The target was the MEKHLA domain protein from Oscillatoriales.

Target sequence: MTNLNTDLWKKDAIIVHSQRLFDSFKHWTGETLIDANQSPEDIAQALFNADFVLVSAGTEEDNPIFNYGNRTALDLWEMSWEQFIQTPSSHSVHPEEVIQRQQTLDRVKTQGYTKNLRGFRQSRTGKQFLISDVTVWNVIDENGQYCGQAATYETWEFL

Starting minibinder sequence: SMSVAGYFFLKFIDVSDEEVEERFLRILDMLVDKDHPDYEKKKEQVKEIVKEYLEVRKKYLEGGDKEEIEKAFKELYKRLRKVVQ

The two are predicted to dock like this:
């Protein structure tokens, strides 16, 4: 099975992580990423195939590496899943916004989440785009432990 | 994997010396209001960081010790983050 398979969301690890994204978003914001009356597999499928971007990165101290990107994110960044999950999340950020983004992520780590962010990003091939109405939140696992940060947004504009 | 500091500074590797200063001052202006009482002090601190960065990137381009260069980038990055707070 190739890593370009659209059934990535069927893997047990991805189903577990998708549930963490769904549950932690609801925990912090009081809202759901998608309609909530679905099995874990249905949630994983819906998040992966959503027309909004959903991404997350891990817990690496210096430069967290992406550990999830849904189909819309992979298309936007022009990356395969394998490329995406090897990419430090700061490398998607326009260089002039790196410090601003780190300030934001530091605040989110203490505050749980923040909404209505904007940012300048670039794809693997160098296409630049502005994202807006971004929500960033702390991902927590089944034991309530911090396991990284995630972002979601529906709006981007190519420059 | 490269640190955030390394990523940040190496993305400017092909930028002329003058343009590096312009871009770092643009970062300051994005994060600090020009009416901030310490704005002029912060501006001078950014210019000093730029001068030090240019010395470190010269060593990088000349094939200097990568571990020492990364350490220098991390220190400069930490200083820059503090200035633009």

All structures and outcomes were computed rather than measured, with each effect inferred by comparing predicted complexes.

## Step 1: Positions 4 and 7

The binder with Val4→Tyr + Tyr7→Leu was predicted to be far weaker than the baseline, the starting design. Both sites lay in helix 1. Val4 had packed against target Asn63 and Gln102. Tyr7 had rested on target Ser90, His91 and Val98, hydrogen-bonding to Gln122 and the backbone of His91 and Val93. The variant had no reliable placement, perhaps because leucine could not replace the ring or tyrosine crowded position 4.

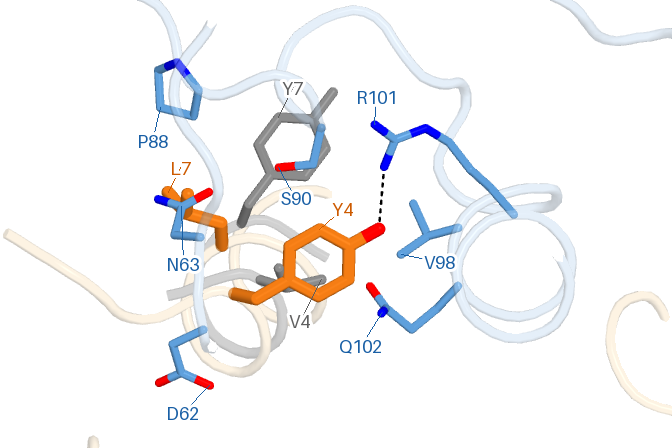
Val4→Tyr + Tyr7→Leu, with old side chains in gray, new ones in orange and target residues, including Asn63, Ser90, Val98 and Gln102, in blue. Dashes in these pictures mark polar contacts in a single prediction; the text goes by what most predictions agree on, which may be fewer bonds.

## Step 2: Position 84

Val84→Asp, in helix 4, decreased the predicted affinity. Valine had grazed target Ile99 and Gln103. Aspartate hydrogen-bonded to Gln103, but binder Tyr7 and Tyr77 lost their hydrogen bonds to target Gln122 and Gln102, respectively. The new bond apparently did not offset these losses.

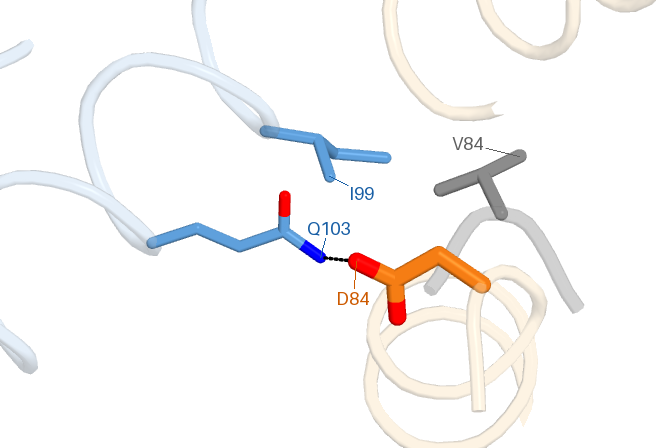
Val84→Asp with target Ile99 and Gln103.

## Step 3: Positions 7 and 23

For Tyr7→Arg + Arg23→Lys, modelled affinity was far lower than the baseline's, and the binding geometry was uncertain. Tyr7's flat ring had given way to a flexible, charged chain, probably ill suited to target Val98. In helix 2, Arg23 had packed against target Glu96 and formed a salt bridge with it, which the shorter lysine might not reproduce. Either mutation could have been responsible.

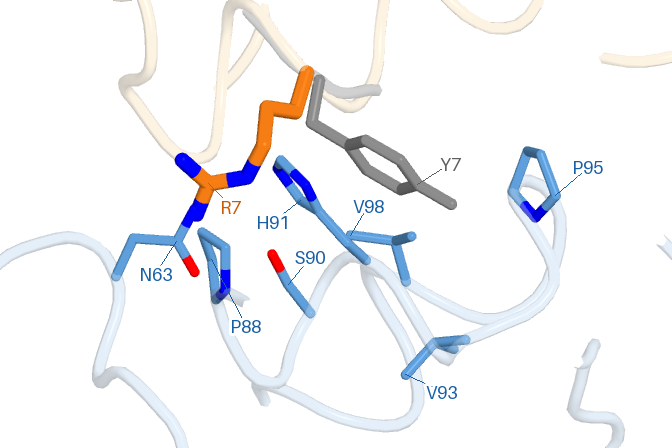
Tyr7→Arg, overlaid on the earlier pose, with target Ser90, His91, Val93 and Val98.

## Step 4: Positions 11 and 12

With Lys11→Thr + Phe12→Val, the modelled complex seemed far more loosely bound and had no dependable arrangement. Both original helix 1 residues had lain against target Pro95, and Phe12 also against Glu96. Aromatic rings pack well on proline, and both replacements branch at the β-carbon, which helices disfavor. Lost packing and a less stable helix were both plausible causes.

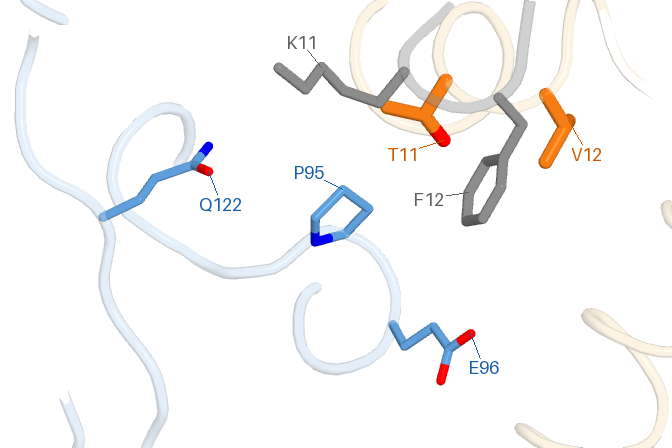
Lys11→Thr + Phe12→Val with target Pro95, Glu96 and Gln122.

## Step 5: Position 81

Once Arg81→Pro was introduced, the predicted interaction weakened greatly, leaving no credible pose. From helix 4, arginine had packed against target Ile99 and Gln102 and formed a salt bridge with Asp106. Proline lacks both that reach and that charge, and probably also disturbed the helix.

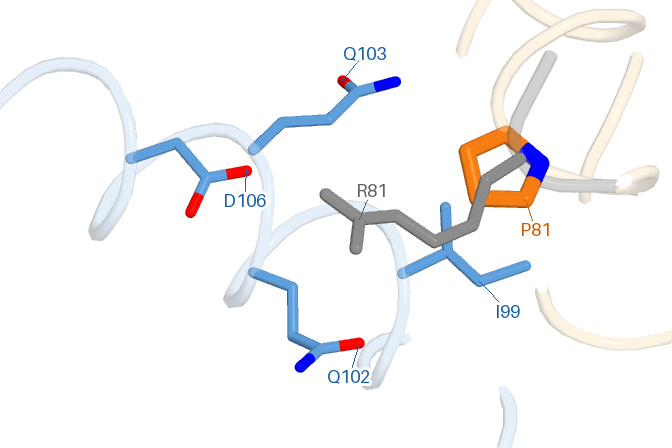
Arg81→Pro, overlaid on the earlier pose, with target Ile99, Gln102, Gln103 and Asp106.

## Step 6: Positions 30 and 59

The binder with Met30→Arg + Lys59→Ala was predicted to be stronger and became the baseline. Met30, in helix 2, had only brushed target Glu96, Glu97 and Gln100. Arginine formed a salt bridge with Glu96, adding positive charge beside an acidic patch. Position 59, in helix 3, made no lasting target contact in either form, so Arg30 was the likelier contributor, although it was not tested alone.

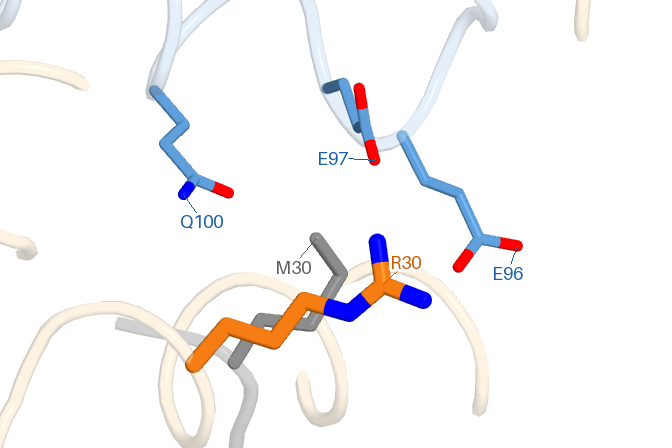
Met30→Arg with target Glu96, Glu97 and Gln100.

## Step 7: Positions 26 and 74

Arg26→Lys + Lys74→Glu sharply decreased the computed affinity. In helix 2, lysine failed to keep Arg26's salt bridge to target Glu96, suggesting that arginine's reach mattered as well as its charge. In helix 4, Lys74 had lightly touched target Asp62. Glutamate lost that contact and may have been repelled by the like charge.

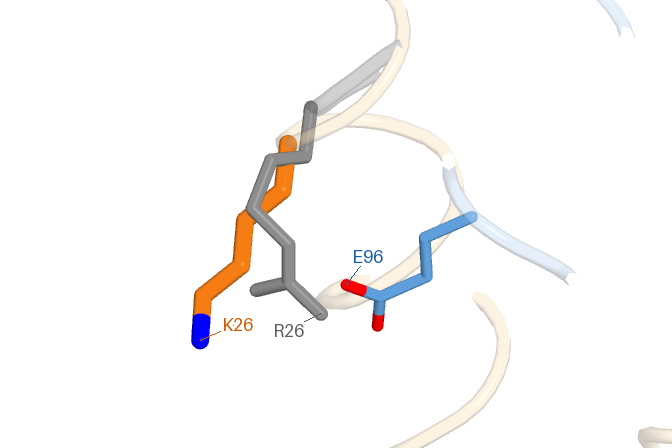
Arg26→Lys with target Glu96.

## Step 8: Positions 3 and 11

For Ser3→Tyr + Lys11→Arg, predicted affinity was far lower, with no trustworthy pose. Ser3, in the opening loop, had skimmed target Asp62 and Asn63, while Lys11 had packed against target Pro95. Both replacements were bulkier, so crowding was possible, but the contacts did not establish a cause.

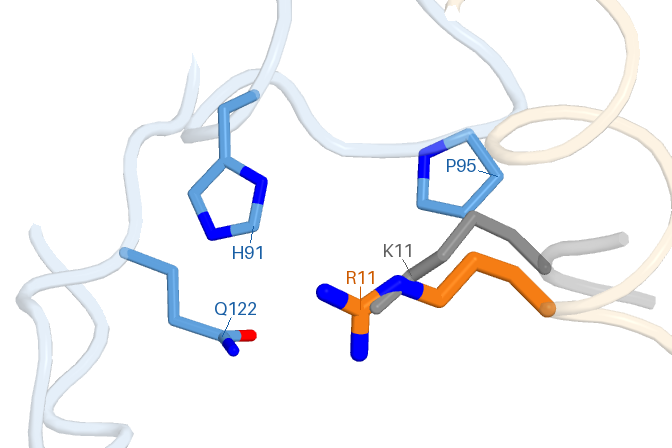
Lys11→Arg with target His91, Pro95 and Gln122.

## Step 9: Positions 31 and 74

With Leu31→Phe + Lys74→Gln, the modelled complex seemed much looser and its geometry was unresolved. Leu31, in helix 2, had fitted against target Ile99, Gln100 and Gln103, where a rigid ring may have been too large. Glutamine also removed the binder's positive charge near target Asp62, so the loss could not be assigned to either mutation.

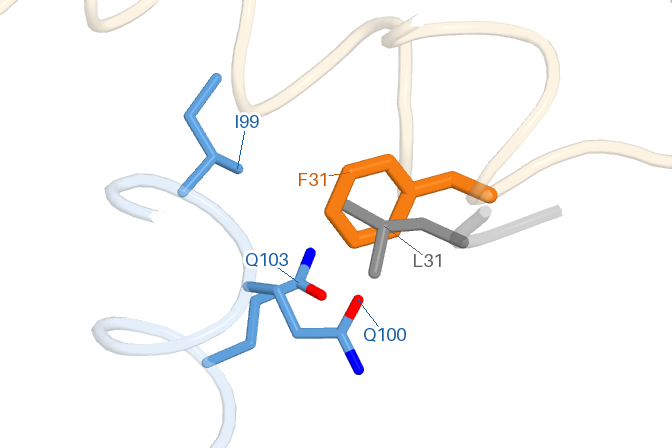
Leu31→Phe with target Ile99, Gln100 and Gln103.

## Step 10: Positions 4 and 15

Once Val4→Ile + Val15→Ser was introduced, the predicted interaction strengthened, and both mutations entered the baseline. Ile4 kept valine's backbone hydrogen bond to target Asp62 and its packing on Ser90 and Gln102, but traded Asn63 for the hydrophobic Val98. Loop position 15 remained without a persistent target contact. Binder Arg30 gained a hydrogen bond to target Glu96's backbone, while binder Tyr77 stopped packing against target Gln102. Isoleucine's extra carbon may have improved the fit, but its effect was not isolated.

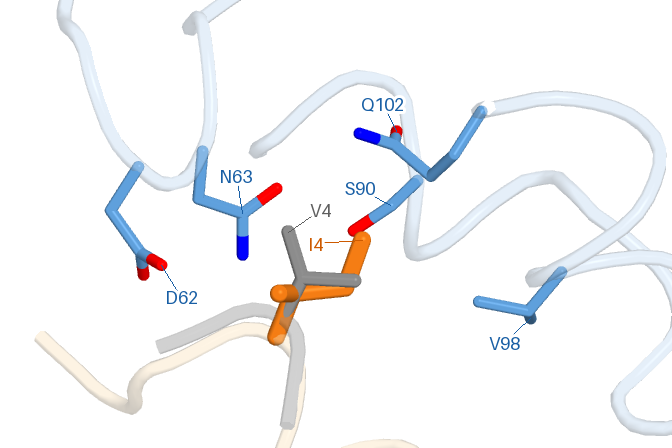
Val4→Ile with target Asp62, Asn63, Ser90, Val98 and Gln102.

## Step 11: Position 11

The binder with Lys11→Gly was predicted to be stronger and replaced the baseline. Glycine hardly touched target Pro95, where lysine had packed, but binder Phe8 now packed there, and binder Met2 settled against target His91. Binder Arg30 lost its bond to target Glu96's backbone, and binder Leu31 its packing on target Gln103. Removing the side chain may have let helix 1 seat better, outweighing glycine's usual cost to helix stability.

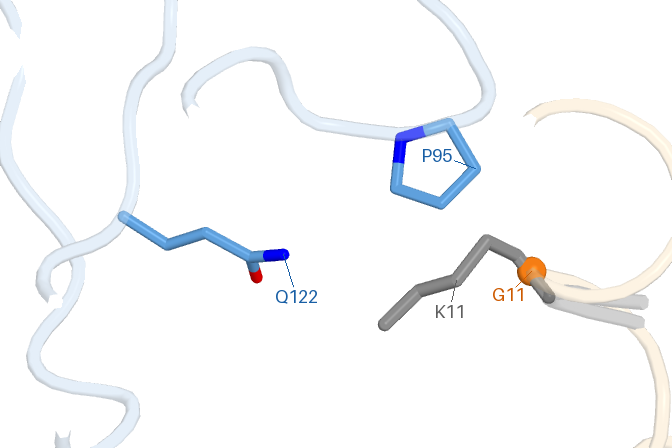
Lys11→Gly with target Pro95 and Gln122.

## Step 12: Positions 4 and 7

Ile4→Leu + Tyr7→Phe left the predicted affinity about the same, and the baseline was retained. Leu4 kept the backbone bond to target Asp62 and packing on Asn63 and Gln102, while its packing shifted from Asp62 to Val98. Phe7 still rested on target Ser90, His91 and Val98 but lost tyrosine's hydrogen bonds. Binder Met2 and Phe8 also lost their newly gained contacts. Set beside the leucine and arginine variants, this suggested that position 7's ring mattered more than its hydroxyl, although Leu4 could have masked a cost.

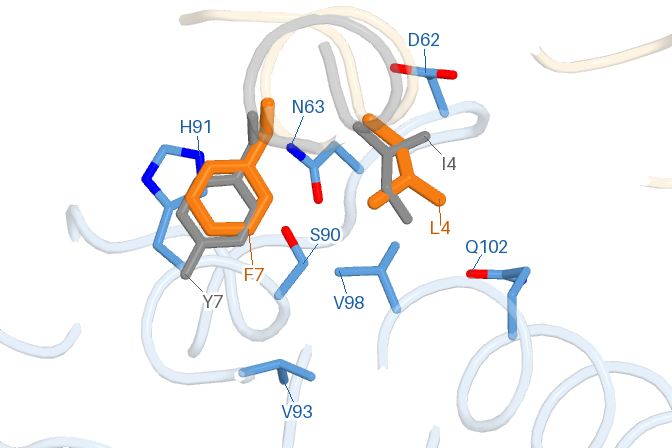
Ile4→Leu + Tyr7→Phe with target Asp62, Asn63, Ser90, His91, Val98 and Gln102.

## Step 13: Positions 4 and 26

For Ile4→Pro + Arg26→Glu, computed affinity was far lower. Pro4, which has no amide hydrogen, packed against target Asn63 and Ser90 but lost the backbone bond to Asp62 and the contact with Gln102. Glu26 lost the salt bridge to target Glu96 and probably repelled it. Binder Leu31 also left target Ile99. New contacts from binder Met2, Tyr7 and Arg30, to target His91, Pro95 and Glu96 respectively, evidently did not compensate.

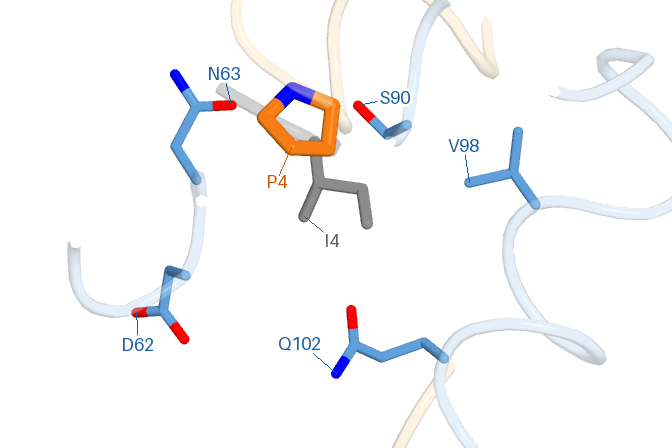
Ile4→Pro with target Asp62, Asn63, Ser90, Val98 and Gln102.

## Step 14: Positions 3 and 80

With Ser3→Glu + Leu80→Glu, the modelled complex seemed far less tightly bound and lacked a convincing pose. Ser3 had sat beside target Asp62, and Leu80, in helix 4, had packed against target Ile99. Charge repulsion at the first site and a carboxylate against a hydrophobic surface at the second could each have contributed.

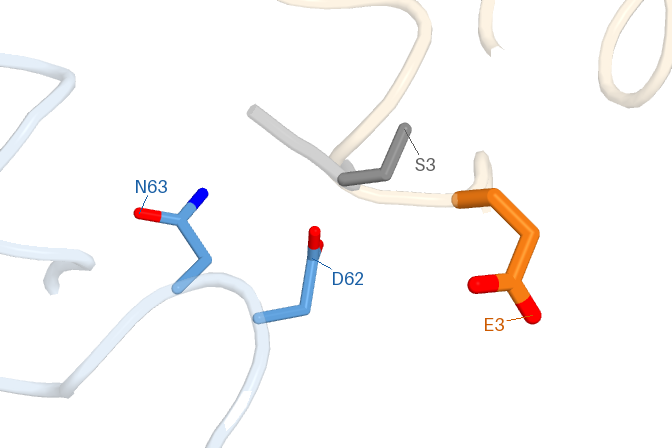
Ser3→Glu, overlaid on the earlier pose, with target Asp62 and Asn63.

## Step 15: Position 23

Once Arg23→Tyr was introduced, the predicted interaction weakened markedly. The salt bridge to target Glu96 disappeared and the binder shifted, with Tyr23 packing against target Asn63 and hydrogen-bonding to Asp62's backbone. Binder Met2, Ile4 and Phe8 lost contacts with target His91, Asp62 and Pro95, respectively. Arginine had apparently helped to fix the binder's orientation.

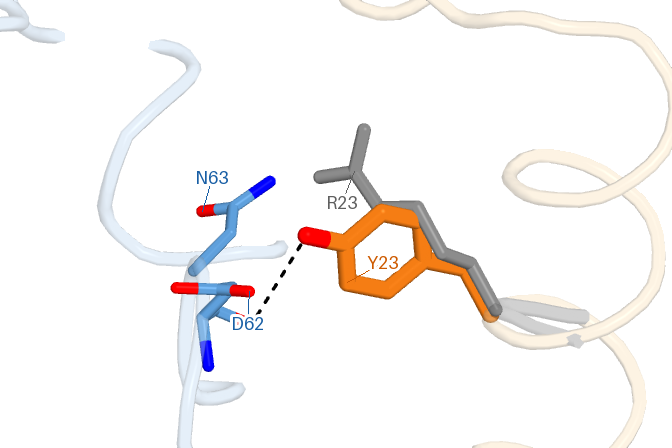
Arg23→Tyr, with the old binder overlaid on the new pose, beside target Asp62 and Asn63.

## Step 16: Positions 84 and 85

The binder with Val84→Asn + Gln85→Thr was predicted to be comparable to the baseline, which stayed in place. Where valine had grazed target Ile99 and Gln103, Asn84 made a backbone hydrogen bond with Gln103. Terminal position 85 only brushed that residue before and after. As with Asp84, an added bond at this edge brought no evident benefit.

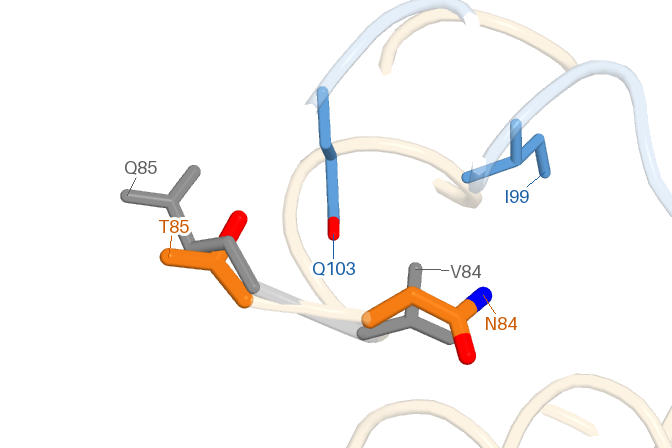
Val84→Asn + Gln85→Thr with target Ile99 and Gln103.

## Step 17: Position 23

Arg23→Glu greatly decreased the predicted affinity. Arginine's packing and salt bridge with target Glu96 vanished, and glutamate found no stable partner, consistent with repulsion between like charges. Binder Met2 and Ile4 also stopped packing against target His91 and Gln102, respectively, and binder Tyr7 lost its hydrogen bond to target Gln122.

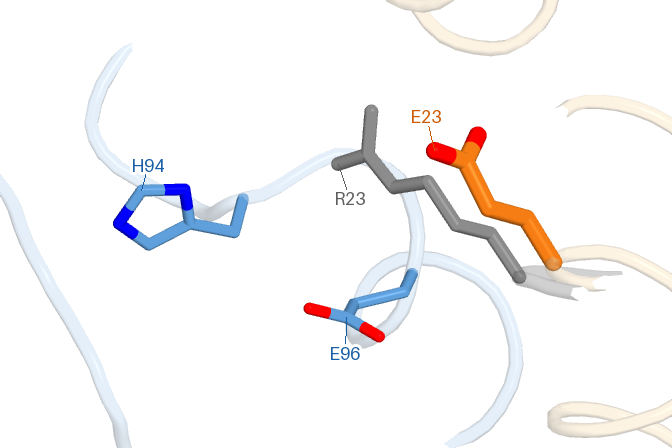
Arg23→Glu with target His94 and Glu96.

## What the predictions favor

The best design came from step 11 and carried Val4→Ile + Lys11→Gly + Val15→Ser + Met30→Arg + Lys59→Ala. It was predicted to bind far better than the starting design, with a confidently modelled interface.

Final sequence: SMSIAGYFFLGFIDSSDEEVEERFLRILDRLVDKDHPDYEKKKEQVKEIVKEYLEVRKAYLEGGDKEEIEKAFKELYKRLRKVVQ

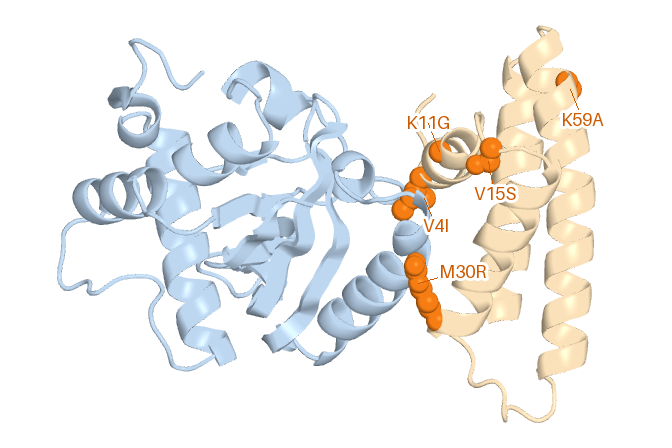
The final complex, with the target in pale blue, the binder in pale orange and side chains differing from the start as orange spheres.

The predictions favor arginines at binder positions 23, 26 and 30 around target Glu96, and at 81 opposite target Asp106. Along helix 1, they favor a medium-sized aliphatic residue at 4 near target Asp62 and Gln102, an aromatic ring at 7 against target Ser90, His91 and Val98, and phenylalanines at 8 and 12 against target Pro95, with glycine at 11. Binder Leu31, Tyr77 and Leu80 supply hydrophobic cover for target Ile99.

They argue against replacing Arg23 or putting proline at 81. More tentatively, because the mutations came in pairs, they disfavor acidic residues at binder positions 3, 26, 74 and 80, lysine at 26, proline at 4, larger rings at 3, 4 and 31, and loss of the rings at 7 and 12. Extra peripheral hydrogen bonds appear to offer little, especially when central contacts are lost in exchange.